# Reading a minibinder's interface with an IS200-like transposase domain

The binder covers a surface where the edge of a target β-strand lies between two helices, which offer a mix of polar, charged and aromatic side chains. The target is a transposase IS200-like domain-containing protein from the Bacteroidota/Chlorobiota group.

Target sequence: MPHSYNKIWIHAIWATKARIPLVHQNIEQNVYQFISNQLREQGCPVRIINGMPDHIHCLFLLNPQKSIAEVIKQIKGSSSHFINQNNLIPEKFAWQTGYAAYSVSESGIEKVFQYIKCQKMHHRKKSFQEEYDAFIKLYGLNEH

Starting binder, 63 residues: MLTKEQIARIKSFRITIYDKNGDYSATLTIITIDGEGASVFVVFKDYKELLEIAEDFIKEFLK

Co-folded model of the target and the binder:
């Protein structure tokens, strides 16, 4: 079966509803593992997943046969269902509508990897809103 | 390399390795004696890379 040959790395970011800090250290590994499995099932090999209690960062290869919107919608929908169905937190969990997604050049992968790896360190000094606003400004992205 | 002071701050560090479709992935989880903790999910190509990622993760978290 023929398929397109492209290599498009995506850095995707999304938050919990109202940025309520819900993905704490006691569940984050389960949430990250579930997201990684869902990304693989979408044909989107993962490089790294990290975040804070109020948001997620993923670096993955986009499946050439899928749009970014399709992939993120599936991941957000399935992971919120997973969290609620398994009662990982006492509250009803939901993601915030929207996401940011940036393409990453091959030469930029290592820097983005390091940035994502150090998320807990970065956010000792910066809020998610500050990070999000900076990325939106830098990349001129529209919320979806 | 971690210093003796850094090692003394660690309550536990865990690497859980997964093999899915020929890709190696792992969750790295650190918990300090103060109860602070973090996890990250990574894909890696070999054992040497994983240990380098893990050491960097610990060092950055303990800064």
């Amino acid at each position: 079966m023929p398929h397109s040959y492209n290599k498009i790395w995506i850095h995707a970011i999304w938050a919990t509803k109202a940025r309520i800090p819900l993905v704490h250290q006691n569940i984050e590994q389960n949430v990250y593992q579930f997201i990684s499995n869902q990304l693989r099932e979408q044909g989107c090999p993962v490089r790294i997943i990290n975040g804070m209690p109020d948001h997620i960062h993923c670096l993955f290869l986009l499946n050439p046969q899928k749009s970014i919107a399709e992939v993120i919608k599936q991941i957000k929908g399935s992971s919120s269902h997973f969290i609620n169905q398994n009662n990982l937190i006492p509250e009803k969990f939901a993601w915030q509508t929207g996401y940011a997604a940036y393409s990453v050049s091959e030469s930029g992968i290592e820097k983005v990897f390091q940035y994502i790896k150090c998320q807990k360190m970065h956010h000792r000094k910066k809020s998610f809103q500050e990070e999000y606003d900076a990325f939106i400004k830098l990349y001129g992205l529209n919320e979806h | 390399m971690l210093t003796k002071e850094q090692i003394a701050r660690i309550k536990s560090f865990r690497i859980t390795i997964y093999d899915k479709n020929g890709d190696y992935s792992a969750t790295l989880t650190i918990i300090t004696i103060d109860g602070e903790g973090a996890s990250v999910f990574v894909v890696f190509k070999d054992y040497k890379e994983l240990l380098e990622i893990a050491e960097d993760f610990i060092k950055e978290f303990l800064k």

All structures and changes in binding here are computed, not measured. The binder pairs its third strand with the target's strand, while its other strands and second helix meet the flanking helices. Each mutant is made from, and compared with, the baseline, meaning the best design so far.

## 1. A38→V/V40→I/F57→L

Binder A38 rests against target K120, V40 against target I48 and N50, and F57 against target K117. The interaction with the target is predicted to suffer.

V38 still meets K120, but I40 trades I48 for K117, and L57 only grazes K117. Looser hydrophobic packing may be responsible, though no replacement is isolated. The baseline stays.

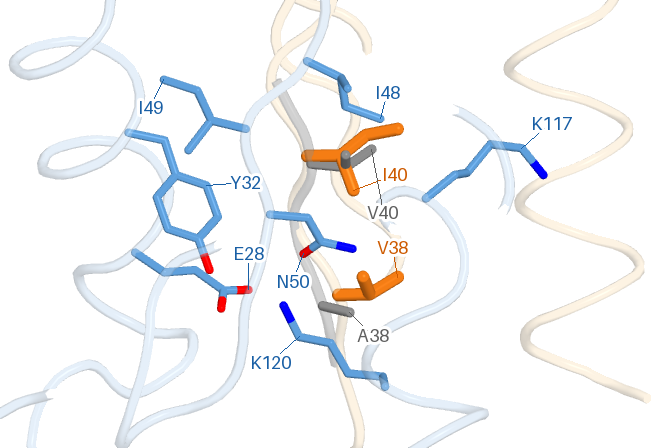
V40→I and A38→V near target I48, N50, K117 and K120, with old side chains gray, new ones orange and target residues blue. Throughout, dashed lines are the polar contacts of just the one model drawn; the text goes by what most predictions agree on, which may be fewer bonds.

## 2. K20→R/S39→R/K63→E

Binder K20 touches target N37 and R40, S39 makes backbone hydrogen bonds with target E28 and K120, and K63 contacts target M121 and R124. This mutant is predicted to bind far less well than the baseline.

It has no reliable modelled placement and is dropped. Arginine may be too large for serine's close-fitting site, but the other replacements could contribute.

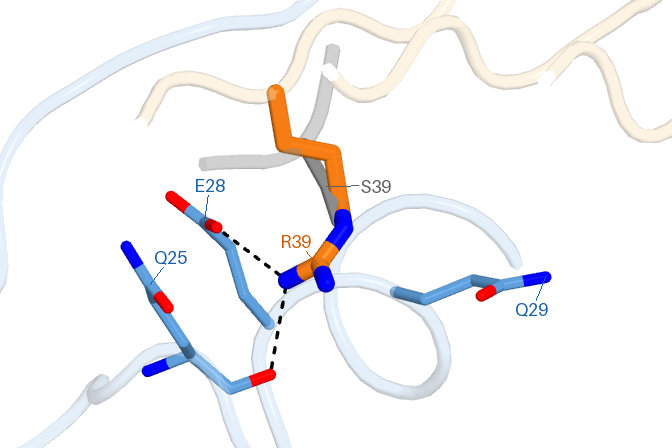
S39→R beside target Q25, E28 and Q29.

## 3. D23→E

Binder D23, on the second strand, makes no lasting contact with the target. Upon D23→E, the complex is predicted to form about as readily.

The longer side chain reaches target R40 for a salt bridge, while binder F57 loses target K117. Exposed ion pairs compete with water, which may explain the lack of benefit. D23 stays.

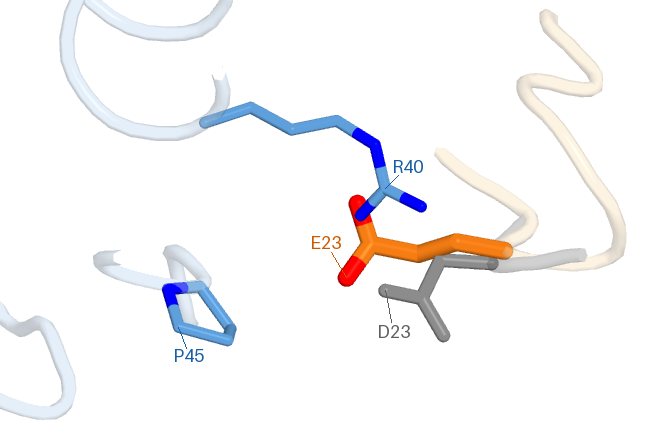
D23→E near target R40 and P45.

## 4. R14→T

Binder R14, on the first strand, hydrogen-bonds to target Q29. Incorporating R14→T is expected to leave affinity about the same.

Threonine makes no steady contact, so that bond appears dispensable. Elsewhere, binder D56 pairs with target K117, and binder G35 loses its bond to target Q25. The baseline is unchanged.

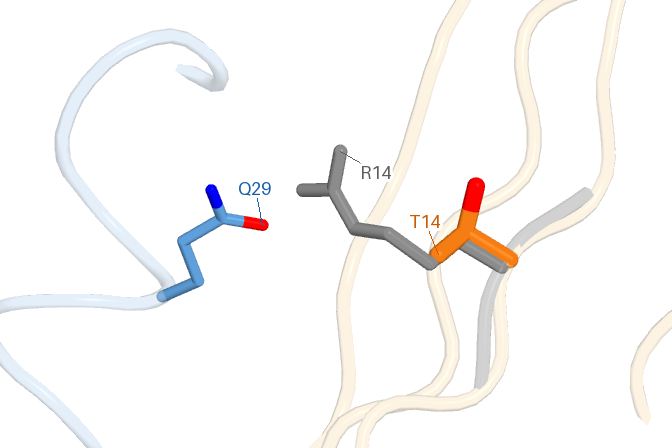
R14→T near target Q29.

## 5. V43→R

Binder V43 packs against target V46 and R47 and pairs backbone to backbone with R47. V43→R is expected to weaken binding greatly.

The model finds no convincing complex, and V43 stays. A long, positive side chain near target R40 and R47 probably brings crowding and repulsion to the strand pairing.

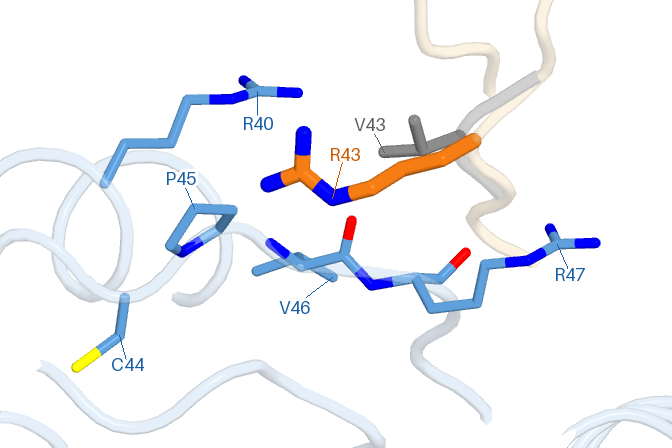
V43→R laid onto the baseline's pose, near target R40, V46 and R47.

## 6. E36→R

Binder E36 forms a salt bridge with target R124. The predicted interaction is essentially unaffected by this charge reversal.

R36 has no steady partner, and the binder's G35 and F57 also lose contacts. The bridge seems to contribute little, perhaps because it is exposed to solvent. E36 is retained.

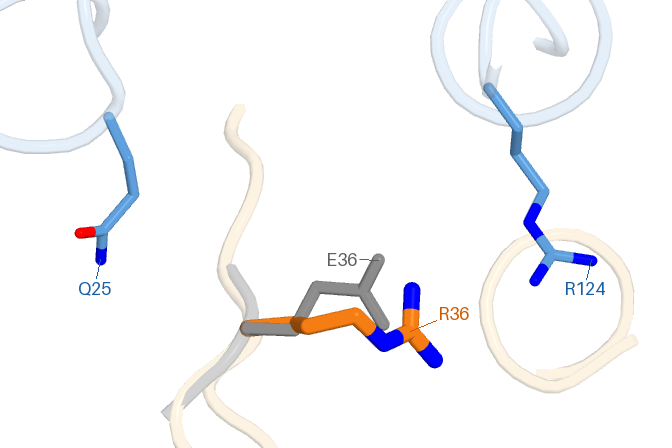
E36→R near target Q25 and R124.

## 7. E60→T

Binder E60, on the second helix, lies against target C118. The binder carrying E60→T roughly matches the baseline in predicted binding.

T60 touches target C118 and M121, and binder D56 gains a salt bridge to target K117. Position 60 apparently does not need its charge, but the baseline stands.

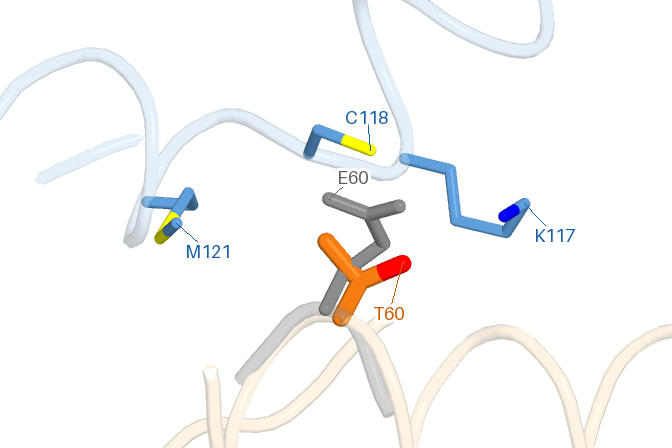
E60→T beside target K117, C118 and M121.

## 8. G35→L/F41→S/F61→V

Binder G35 hydrogen-bonds through the backbone to target Q25. F41 pairs with target I49 and packs against it, S36 and V46, while F61 contacts target K120 and R124. With these replacements, the complex is predicted to form far less readily.

No trustworthy pose emerges, and the mutant is set aside. Losing the central F41 ring is a plausible cause, though inseparable from losing the flexible glycine and the other ring.

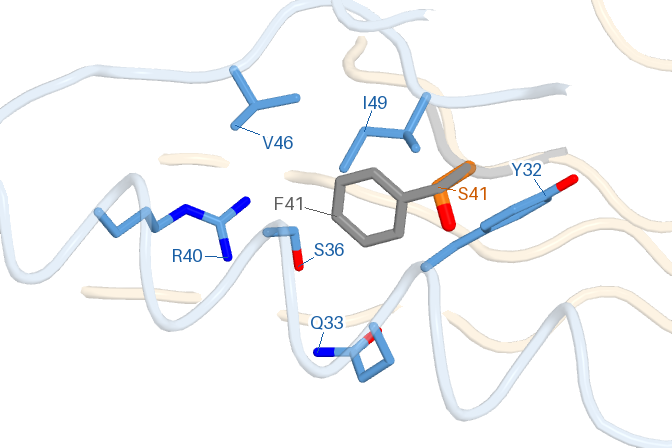
F41→S laid onto the baseline's pose, among target Y32, S36, V46 and I49.

## 9. S39→Y/F57→H/K63→L

Binder S39 sits against target E28 and Q29, F57 against target K117, and K63 against target M121. Incorporating these replacements is predicted to reduce affinity sharply.

The binder's position becomes uncertain, and the baseline stays. Tyrosine, like arginine, may overfill position 39, although the more polar histidine at 57 could also matter.

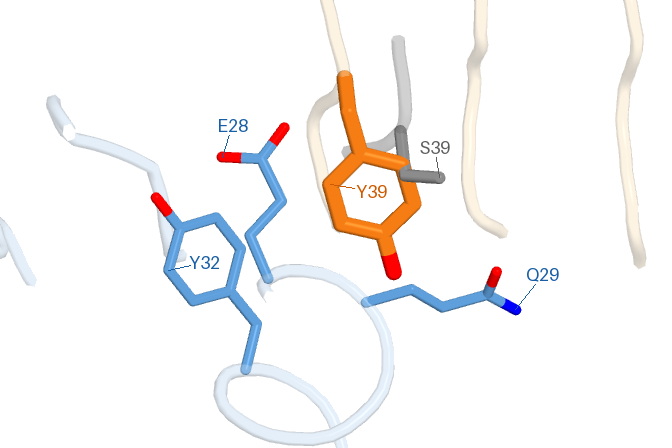
S39→Y beside target E28, Q29 and Y32.

## 10. G37→P/V42→I/I58→L

Binder G37 makes a backbone hydrogen bond with target Q25, V42 packs against target I48 and F113, and I58 has no steady target contact. The combination is expected to leave binding about as it is.

P37 keeps the bond and packs against Q25, I42 keeps valine's partners, and L58 stays off the interface. Preserving the hydrophobic contacts probably explains the tolerance. Nothing is carried forward.

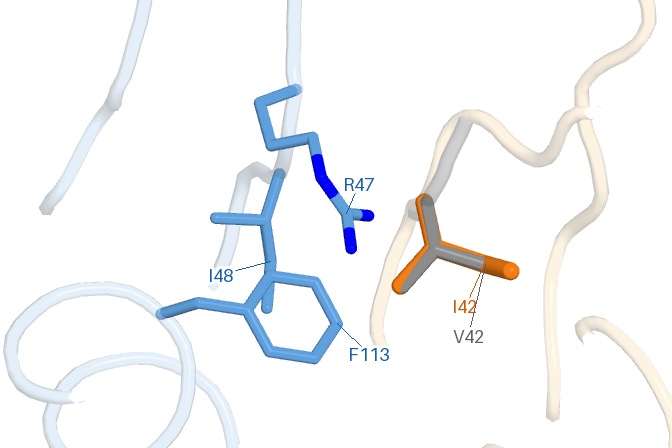
V42→I beside target R47, I48 and F113.

## 11. A38→R/E49→A/D56→E

Binder A38 touches target K120, E49 forms a salt bridge with target R47, and D56 only brushes target K117. The interaction is predicted to suffer badly.

There is no dependable pose to inspect. Placing arginine beside K120 while removing the partner of R47 could make the electrostatics unfavorable, but neither effect is tested alone. The baseline holds.

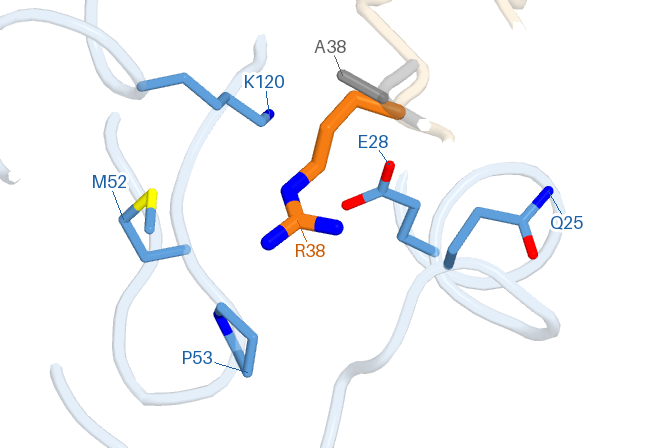
A38→R near target E28, M52, P53 and K120.

## 12. E36→S/S39→Y/E60→D

Binder E36 pairs with target R124, S39 nestles against target E28 and Q29, and E60 touches target C118. This mutant falls far below the baseline in predicted binding.

It cannot be placed with confidence and is discarded. Positions 36 and 60 have each tolerated another replacement, so suspicion falls on the bulky Y39, without proof.

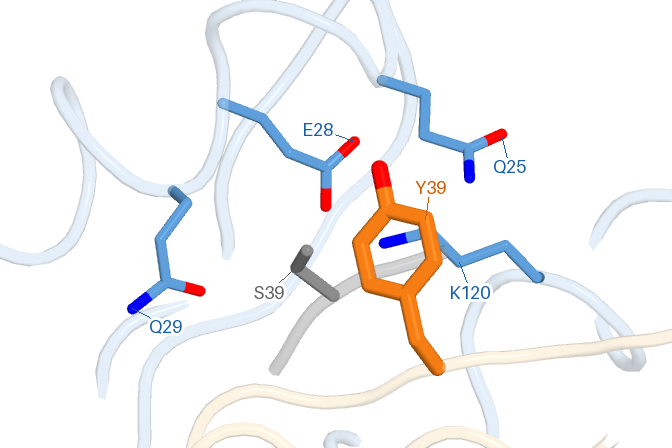
S39→Y among target Q25, E28, Q29 and K120.

## 13. R14→K

Binder R14 offers a hydrogen bond to target Q29. Upon R14→K, the modelled complex forms about as readily.

Lysine keeps the charge but loses the contact. Together with the threonine mutant, this suggests that position 14 contributes little. R14 stays.

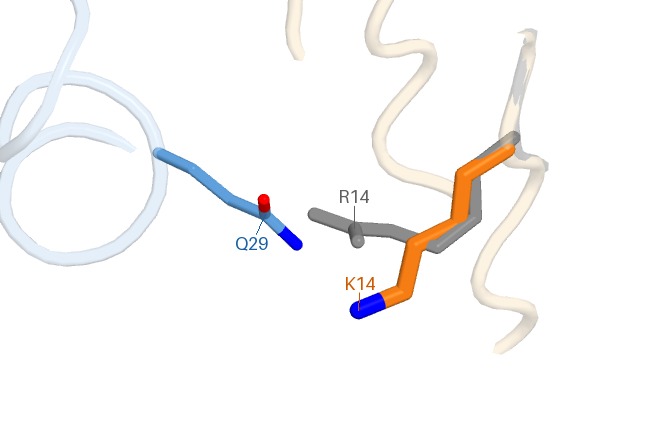
R14→K near target Q29.

## 14. N21→D/T27→S/G37→K

Binder N21 lies in a loop without a steady target contact, T27 packs against target Q29, and G37 has its backbone bond with target Q25. Incorporating these replacements is predicted to boost affinity greatly, and this mutant becomes the baseline.

S27 now hydrogen-bonds to Q29 as well, K37 lightly touches target Q25 and K120, and D21 has no steady partner. The unchanged binder S39 rearranges its contacts, gaining hydrogen bonds to target E28 and Q29 and a backbone bond with target N50. This better-connected polar network may explain the gain, but no single replacement can be credited.

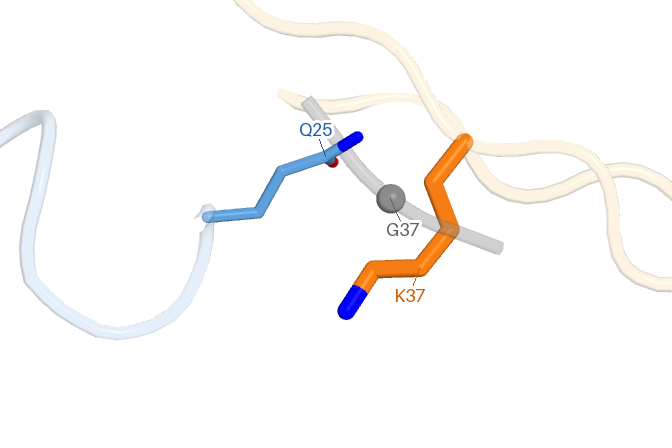
G37→K near target Q25.

## 15. E60→W

In the new baseline, binder E60 still rests on target C118. E60→W is expected to weaken binding greatly.

Tryptophan touches target C118 and M121, just as the tolerated threonine did, so its partners do not explain the loss. Its bulk may shift the binder, as the distant K20 stops packing against target R40. E60 stays.

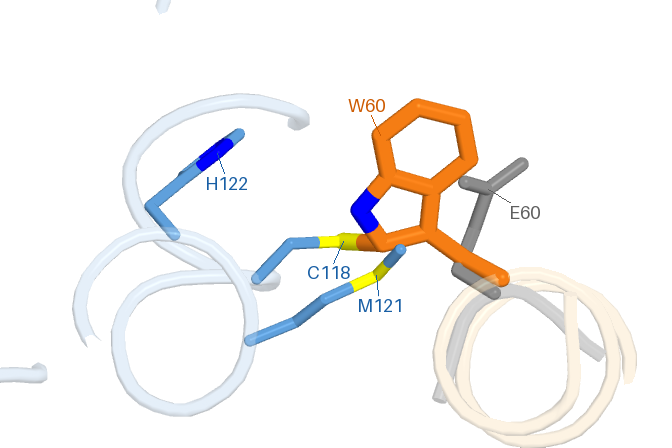
E60→W beside target C118, M121 and H122.

## 16. T29→I

Binder T29 hydrogen-bonded to target Q29 in the starting design but has no steady contact in the baseline. The interaction is predicted to benefit from T29→I, which is carried forward.

Isoleucine packs against target Q29. It keeps threonine's strand-friendly β-branching while replacing an apparently idle hydroxyl with nonpolar surface, which probably suits the glutamine's methylene groups.

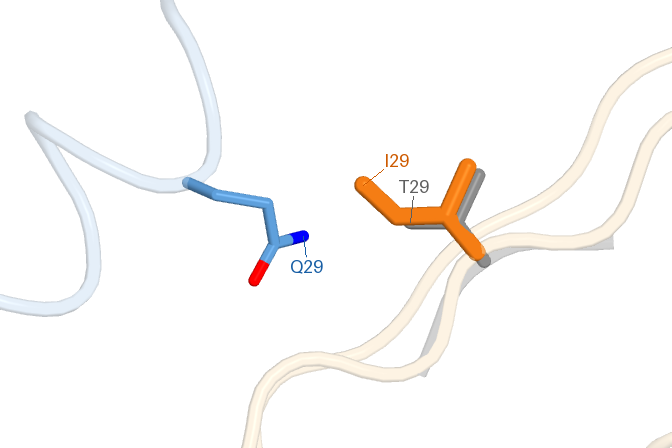
Binder T29→I beside target Q29.

## 17. K20→V

Binder K20 packs against target R40, bringing like charges close together. The binder carrying K20→V roughly matches the baseline in predicted binding.

Valine keeps the packing without the charge, and binder K37 gains a backbone bond with target Q25. The repulsion was probably mild, and K20 is retained.

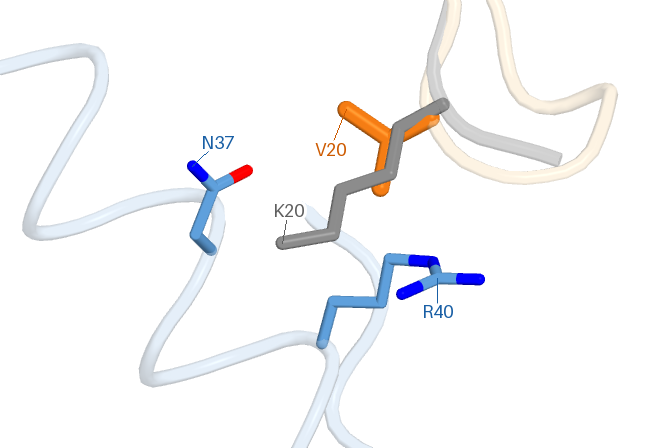
K20→V near target N37 and R40.

## 18. V40→Y/I53→R/E60→W

Binder V40 packs against target I48, N50 and K117, I53 against target F113, and E60 against target C118. With these replacements, the complex is predicted to form far less readily.

Y40 also reaches F113, and W60 reaches target M121. R53 pairs with target E110 but sits near the positive target R47. Meanwhile, binder V42 loses I48 and binder S39 loses its bond to target Q29, suggesting crowding. W60 was harmful alone, so the others' roles remain uncertain. The baseline stays.

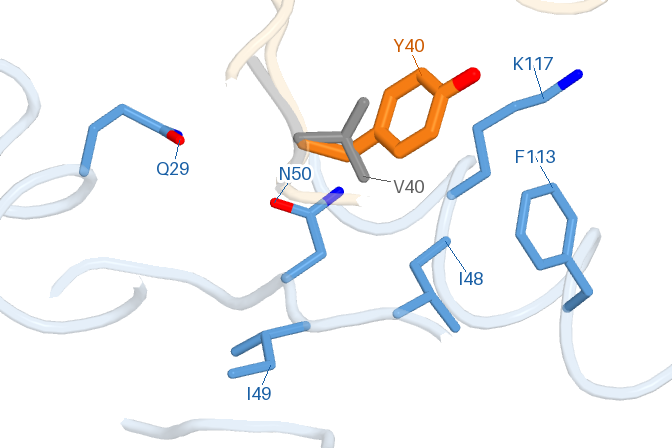
V40→Y among target I48, N50, F113 and K117.

## 19. S39→T/F57→I/E60→M

Binder S39 hydrogen-bonds with target E28, Q29, K120 and N50, F57 packs against target K117 and M121, and E60 touches target C118. Incorporating these replacements is predicted to reduce affinity sharply.

T39 keeps only backbone bonds with E28 and K120, and binder S27 loses its bond to Q29. I57 loses M121, while M60 adds K117. Even an extra methyl at 39 may disturb the polar network, though the lost ring could matter too. The mutant is dropped.

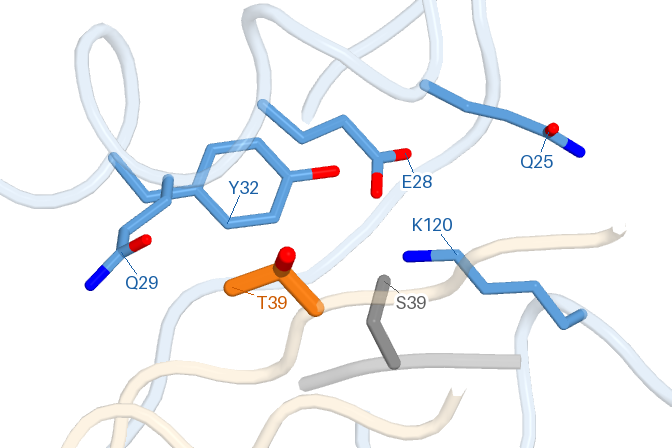
S39→T among target E28, Q29, Y32 and K120.

## What this target wants from a binder

The best design is mutant 16, carrying N21→D/T27→S/T29→I/G37→K. Its modelled interface is confident, and its predicted binding is far better than the starting binder's.

Final sequence: MLTKEQIARIKSFRITIYDKDGDYSASLIIITIDGEKASVFVVFKDYKELLEIAEDFIKEFLK

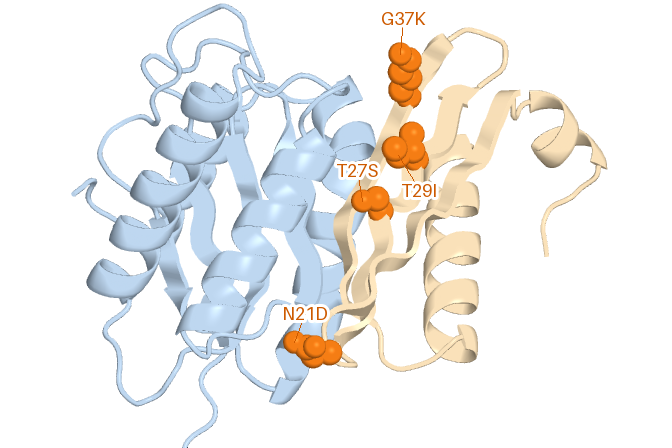
The final complex, with the target pale blue, the binder pale orange and side chains that differ from the start as orange spheres.

The predictions favor an intact third strand, with binder F41 and V43 paired to target I49 and R47. Its side chains are hydrophobic there: a ring at 41 against target Y32, Q33 and S36, and compact branched residues at 40, 42 and 43 around target V46, I48 and F113. On the binder's helix, I53, F57 and F61 cover target F113, K117, M121 and R124, although their individual importance is untested.

Around target E28 and Q29, the predictions favor small hydroxyl side chains at binder 27 and 39, beside a nonpolar isoleucine at 29. Every mutant replacing S39 fares far worse, though always with other replacements present. In the final model, binder D21 and D23 pair with target R40, E49 with target R47, and D56 with target K117, so acids suit this basic rim. Yet single replacements at binder 14, 20, 23 and 36 make little predicted difference.

The clearest things to avoid are arginine at binder 43 and tryptophan at 60. More tentatively, the predictions disfavor enlarging residue 39, removing the aromatic rings, and placing positive charge at 38 or 53 beside the target's own basic residues.